The nanobody covered a surface of its target, a DNA-binding protein, made of two helical stretches and a loop near the C-terminus, where hydrophobic side chains lay among acidic and other polar ones.

Target sequence: MAGGGRVPAEASAEHQDFGAAVLEVVDSIPAGHVVTYGDVAALLGSRAARAVGTVLARSGGRHPWWRVVRAGGHPPRGHERDARPHYDAENTPLAAAPTECGYRVDYAMARWNANS

Starting nanobody: QVQLVESGGGLVQAGGSLRLSCAASGFTTPPFIMNWFRRAPGKEREFVAAILPKGGTIFYTDSVQGRFTISRDHAKNTVSLQMNSLRPEDTAVYYCAAVSLGPPGWATYWGQGTRVTVSA

Computed backbone of the complex, before any changes:
Amino acid sequence: MAGGGRVPAEASAEHQDFGAAVLEVVDSIPAGHVVTYGDVAALLGSRAARAVGTVLARSGGRHPWWRVVRAGGHPPRGHERDARPHYDAENTPLAAAPTECGYRVDYAMARWNANS
Amino acid sequence: QVQLVESGGGLVQAGGSLRLSCAASGFTTPPFIMNWFRRAPGKEREFVAAILPKGGTIFYTDSVQGRFTISRDHAKNTVSLQMNSLRPEDTAVYYCAAVSLGPPGWATYWGQGTRVTVSA
């Protein structure tokens, strides 16, 4: 069992705190609404939209990952089929799209800051 | 009207400490996220630290990990940045930012900045 040495706890734990912050933002997105990966990154003061995607991919589906979409309202890449039941259950506004899956989220109607 | 006012900047020798404060006023509900950013001469503004409203989630850029501590005083509606073991590379104008989640949606507000100079 490799257990004698340890990673400096502050460096490892604080690096992982970005992941926890991403998940807290994502958990705050209301049902039927979406934001982009860039929006989540910007809310956290980061330009790293790719890092947001990595956190969600590693979360095991335990958070409302479908509420974070690509630019233009496109569902997470490779998960368009899996996301659809969630959008249907939450009455998320959708639009037709010229993509293989045939749909996207209607971002103008569904974006979080559009609840004015 | 919303205002963010930073204070606590100054000149300090490398290895020293400073505490920055940001007073937030004019918000009808407490900001969702409070942030610190900084802009070094000739560079773009970069993220330093954030604190989220559920009281537990804090994160920092890698270069300040273990040296800087962000904290939030809800009673005084302030956010602070304790900066220890300062290095010349920390020289920058430090900005407070607040993310508000209110109608017509979310927005980021910025303070005017406070200058920190770390001498070798």
């Amino acid at each position: 069992m490799a257990g004698g040495g340890r990673v400096p706890a502050e460096a490892s734990a604080e690096h992982q705190d970005f992941g926890a912050a991403v998940l807290e933002v994502v958990d705050s997105i209301p049902a039927g609404h979406v934001v982009t990966y860039g929006d989540v990154a910007a809310l956290l003061g980061s330009r790293a939209a790719r890092a947001v995607g990595t956190v969600l991919a590693r979360s095991g589906g335990r958070h409302p990952w479908w509420r974070v979409v690509r630019a233009g309202g496109h569902p997470p890449r490779g998960h368009e089929r899996d996301a659809r039941p969630h959008y249907d259950a939450e009455n998320t506004p959708l639009a037709a799209a010229p993509t293989e899956c045939g749909y996207r989220v209607d971002y103008a109607m569904a974006r979080w800051n559009a609840n004015s | 009207q919303v205002q963010l006012v930073e204070s606590g900047g100054g000149l300090v020798q490398a290895g020293g400490s400073l505490r920055l404060s940001c007073a937030a006023s004019g918000f009808t509900t407490p900001p969702f996220i409070m942030n610190w950013f900084r802009r070094a001469p000739g560079k773009e503004r970069e993220f330093v630290a954030a604190i989220l409203p559920k009281g537990g989630t804090i994160f920092y850029t890698d270069s300040v990990q273990g040296r800087f501590t962000i904290s939030r005083d809800h009673a005084k509606n302030t956010v602070s940045l304790q900066m220890n073991s300062l290095r010349p590379e920390d020289t920058a104008v430090y900005y407070c930012a607040a993310v508000s989640l209110g109608p017509p949606g979310w927005a980021t507000y910025w303070g005017q900045g406070t200058r920190v100079t770390v001498s070798a």

Residues are numbered sequentially along each chain, not by an antibody scheme. Every structure and binding outcome here was computed, and none was measured. Each variant was made from, and compared with, the best design so far, called the parent sequence.

## Variant 1: F59E and W106F

The binder's F59, in CDR2, lay against target D17, F18, A21 and L44, and its W106, in CDR3, against target D39, L43 and N113. With both replaced, predicted binding fell far below that of the parent sequence. No reliable pose emerged, though a charge probably suited the largely hydrophobic patch around position 59 poorly.

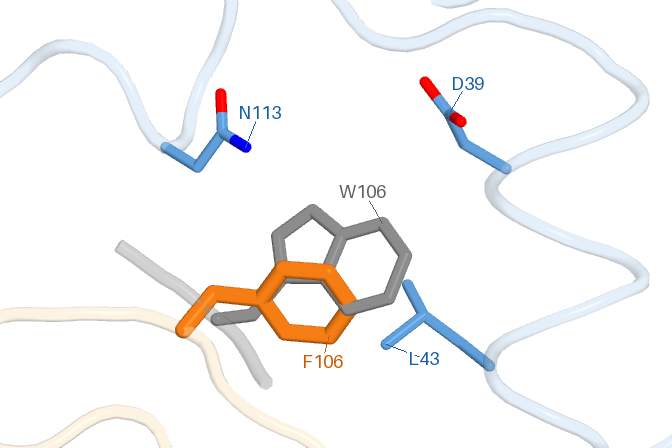
W106F laid onto the earlier pose near target D39, L43 and N113, with the old side chain gray, the new one orange and target residues blue. The close-ups each come from a single predicted structure, whose polar contacts are dashed; only those that persist from model to model count as bonds in the text.

## Variant 2: F59L and W106E

The same two aromatic contacts became leucine and glutamate. Against the parent sequence, this pair lost on predicted binding, and its placement was uncertain. Either ring may have been missed, and glutamate may have been repelled by target D39.

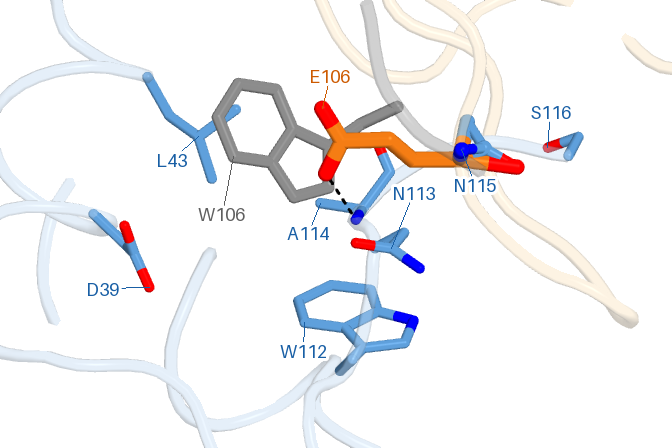
W106E near target D39, L43 and W112 through S116.

## Variant 3: L52V, L101Y and G105A

L52 in CDR2 rested on target A21 and E24; in CDR3, L101 met target W112 and G105 grazed target N113 and N115. Together, the replacements seemed to strongly disfavor complex formation in the model. No dependable pose resulted, and no single change could be blamed.

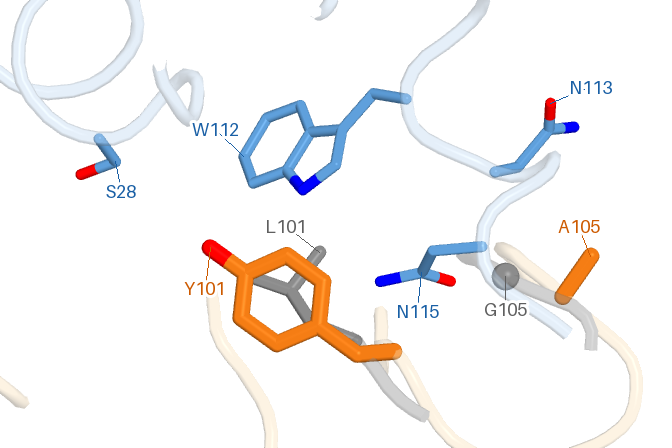
L101Y and G105A laid onto the earlier pose near target S28, W112, N113 and N115.

## Variant 4: L52Y

Only the leucine on target A21 and E24 changed here. L52Y was predicted to reduce affinity greatly. Its contacts could not be assigned, but tyrosine was plausibly too bulky to sit against this helix.

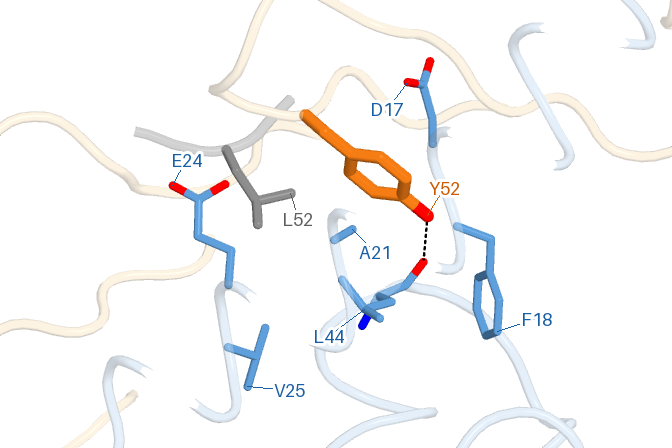
L52Y among target residues including A21, E24 and V25.

## Variant 5: G102E

G102, in CDR3, had no steady contact with the target. With glutamate there, the binder was expected to be a far tighter partner, and it became the parent sequence. E102 made a hydrogen bond involving backbone with target N115. Binder T57 gained packing on target D17, while binder K54 lost its hold on target E24. Replacing a flexible glycine may have steadied the loop, so the charge need not have been responsible.

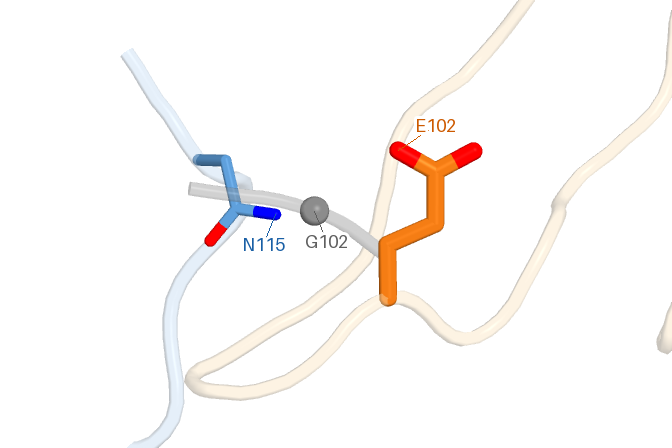
G102E beside target N115.

## Variant 6: F32L and A107T

F32, in CDR1, lay on target E24, V25 and S28, while A107, in CDR3, had no lasting partner. The computed result was a gain in binding, and both replacements were carried forward. L32 only brushed the helix, but T107 hydrogen-bonded to target N115. Binder I33 and L101 gained packing on target L44 and S28, respectively, and binder T57 lost its bond to target E24. The new hydroxyl may have helped offset the lighter packing at position 32.

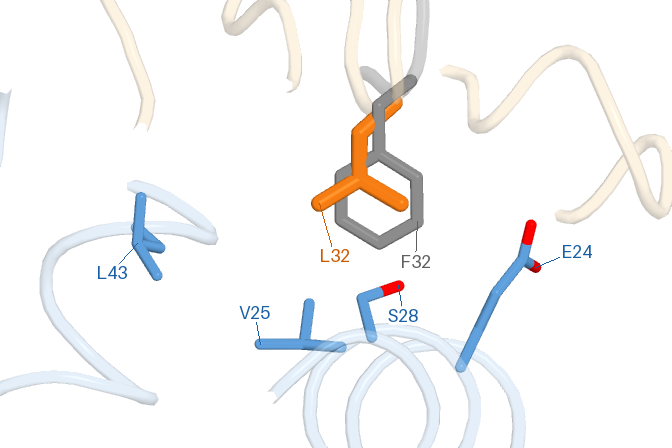
F32L near target E24, V25, S28 and L43.

## Variant 7: P104S

P104, in CDR3, shared a backbone hydrogen bond with target W112. Against the parent sequence, P104S lost heavily on predicted binding. The pose shifted, serine merely skimmed the target loop, and binder E102 and G105 lost backbone hydrogen bonds to target N115. Proline's rigidity may have held CDR3 in place in this particular background.

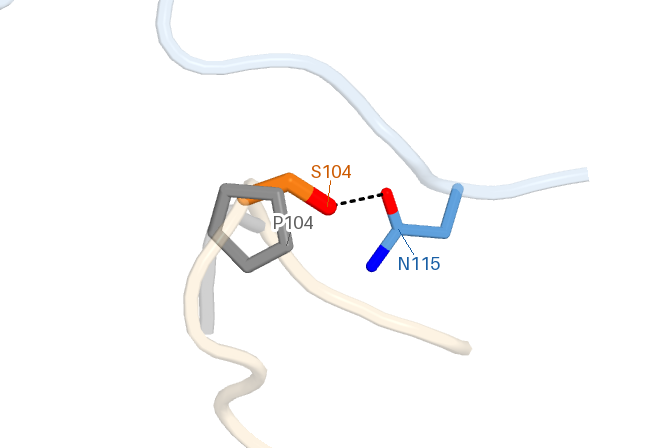
P104S beside target N115.

## Variant 8: W106F and T107P

Binder W106 sat against target L43 and W112 through A114, and both it and T107 hydrogen-bonded to target N115. The two replacements appeared to disfavor the modelled complex sharply. In a shifted pose, F106 met target V35, W112 and N113, and P107 held no steady contact. Losing both bonds to N115 probably contributed; proline has neither a hydroxyl nor a backbone NH.

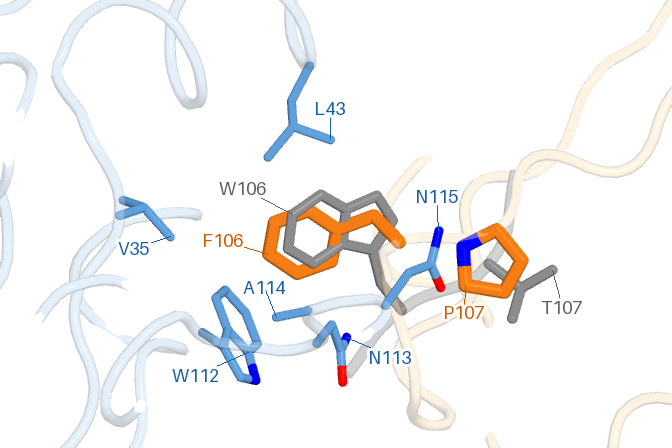
W106F and T107P near target V35, L43 and W112 through N115.

## Variant 9: G55A and W106Y

G55, in CDR2, grazed target E24, while W106 bridged target L43 and the C-terminal loop. The pair was predicted to roughly preserve affinity, and the parent sequence stayed. A55 still only grazed E24. Y106 kept tryptophan's packing partners and paired backbones with target N113 and N115, suggesting that tyrosine could fill the same role.

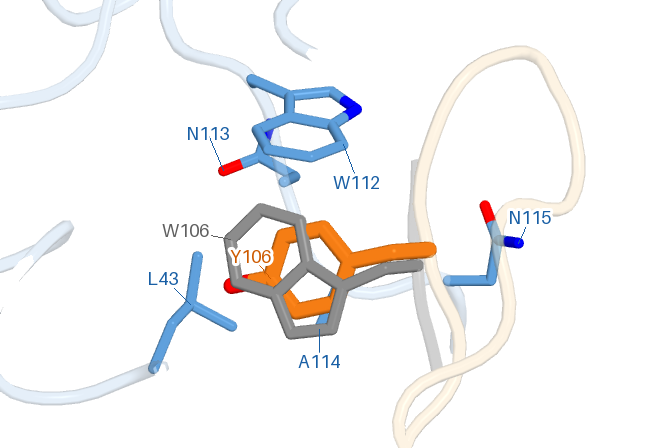
W106Y near target L43 and W112 through N115.

## Variant 10: L32F, N35L and P104S

In CDR1, L32 lightly touched target E24, V25 and S28, and N35 brushed target L44; P104 held its backbone bond to target W112. All three replacements together gave a partner predicted to be tighter, which became the parent sequence.

The pose shifted. F32 pressed on target E24, V25 and L43, L35 made only light contact, and S104 hydrogen-bonded to target N115. Binder E102 and P103 gained backbone bonds to target W112, and T57 regained its bond to target E24. Since P104S alone had fared badly, its effect apparently depended on the accompanying CDR1 changes.

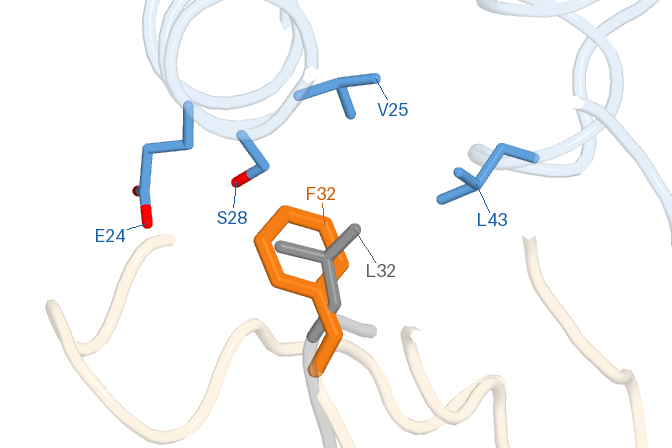
L32F near target E24, V25, S28 and L43.

## Variant 11: W106F

Binder W106 now covered target D39, L43 and W112 through A114. For W106F alone, the result was a large loss in predicted binding. F106 kept the backbone bonds and most packing but no longer lay against D39, and binder F32 came off target L43. Given that tyrosine had been tolerated earlier, the site seemed to prefer an aromatic with more reach or a polar group.

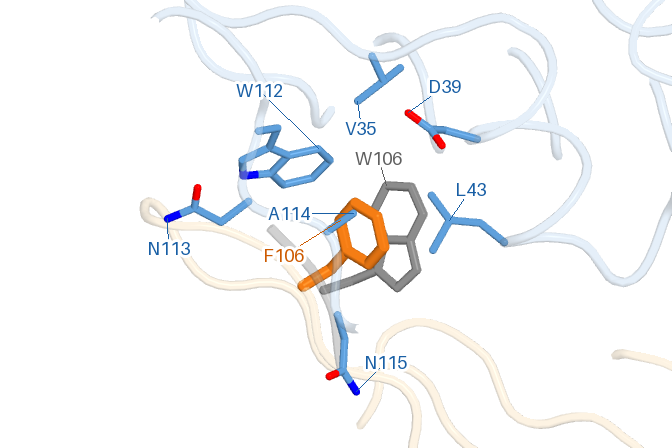
W106F near target V35, D39, L43 and W112 through N115.

## Variant 12: F32T

Binder F32 spanned both helical stretches, touching target E24, V25 and L43. In the prediction, F32T lost to the parent sequence by a wide margin and gave no trustworthy pose. Threonine was probably too short and polar for a site that had accommodated phenylalanine and leucine.

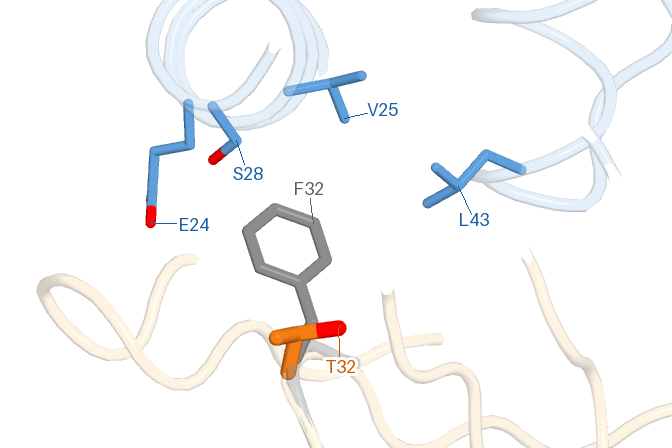
F32T laid onto the earlier pose near target E24, V25, S28 and L43.

## Variant 13: T57N, I58V and G105S

In CDR2, T57 rested on target D17 and A21 and bonded to E24, while I58 skimmed target D17. G105 lightly touched the target's C-terminal loop. These replacements seemed to strongly disfavor complex formation in the model. The pose was uncertain, leaving the cause unresolved, though T57 had the most substantial contacts to lose.

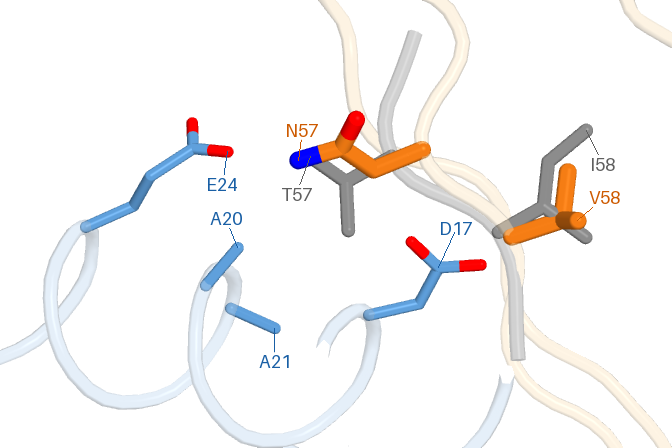
T57N and I58V laid onto the earlier pose near target D17, A20, A21 and E24.

## Variant 14: G55R

Binder G55 scarcely reached target E24. G55R was predicted to enhance affinity and entered the parent sequence. Arginine lay against E24 and formed a salt bridge with it, and binder T57 added packing on target A20. Length and positive charge likely mattered, since alanine here had added no contact.

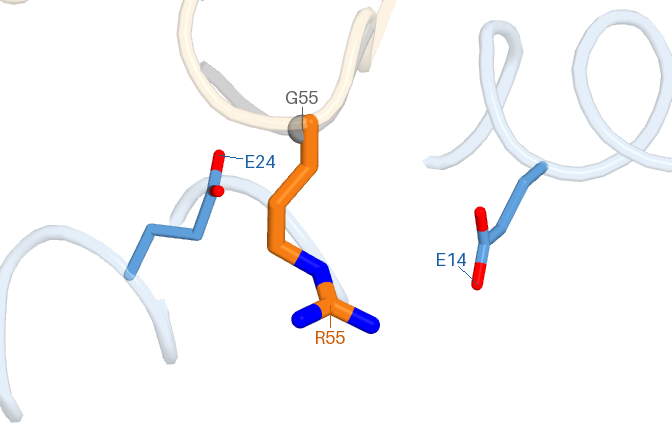
G55R near target E14 and E24, with the old binder laid onto the new pose.

## Variant 15: L35N, E102S and T107S

Binder L35 brushed target L43, L44 and G45, while E102 and T107 both hydrogen-bonded to target N115. With these replacements, the binder was expected to be a looser partner. N35 made similarly light contact and S102 kept a backbone bond to target W112, but positions 102, 104 and 107 all lost their bonds to N115. The loss of that network was the likeliest cause.

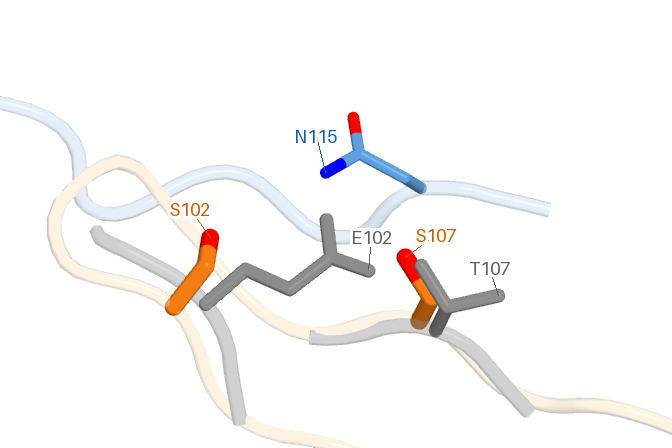
E102S and T107S beside target N115.

## Variant 16: L35Q

The leucine lightly touching target L43, L44 and G45 was now replaced alone. Computed binding came out about level with the parent sequence, which was retained. Q35 hydrogen-bonded to the backbone of target L43 and L44, perhaps just repaying the cost of stripping water from its amide.

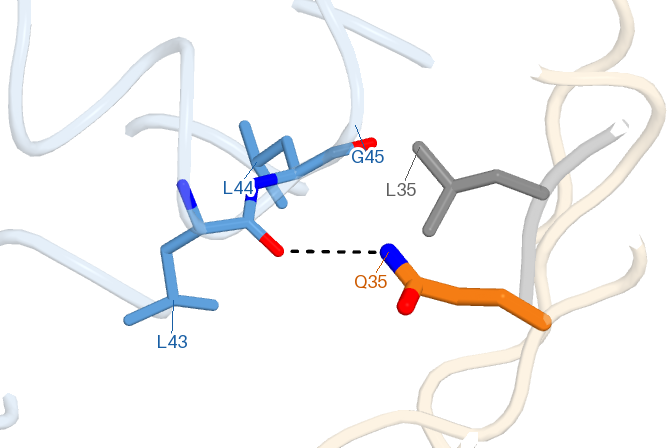
L35Q near target L43, L44 and G45.

## The preferred design and its lessons

Variant 14 was the overall best, with predicted binding far better than the start and a confidently modelled interface. It carried N35L, G55R, G102E, P104S and A107T.

Final sequence: QVQLVESGGGLVQAGGSLRLSCAASGFTTPPFIMLWFRRAPGKEREFVAAILPKRGTIFYTDSVQGRFTISRDHAKNTVSLQMNSLRPEDTAVYYCAAVSLEPSGWTTYWGQGTRVTVSA

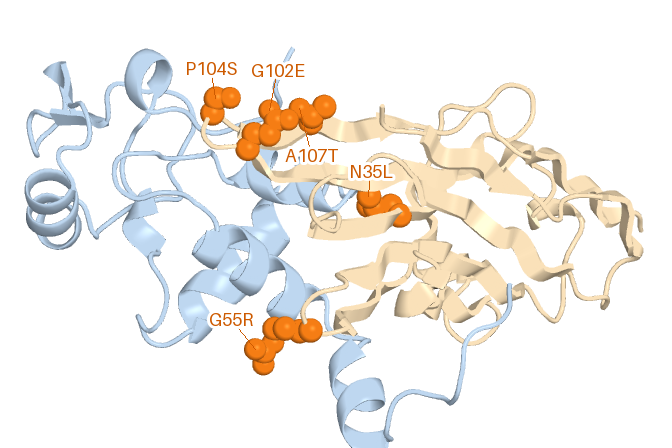
The final complex, with the target pale blue, the binder pale orange and side chains differing from the start as orange spheres.

Over the target's helices, the predictions favored hydrophobic coverage: a large nonpolar side chain at binder position 32, leucine rather than tyrosine at 52, and probably F59, which was never changed alone. Target E24 was well served by a long positive side chain at 55 and the hydroxyl of T57. Position 35 accepted leucine or glutamine.

At the target's C-terminal loop, they favored tryptophan, or possibly tyrosine, at binder position 106, along with hydrogen bonds from E102, S104 and T107 to target N115. They argued against phenylalanine at 106, threonine at 32 and combinations that stripped N115 of its partners. Serine at 104 was favored only alongside the CDR1 changes, a reminder to judge each replacement in the sequence that carries it.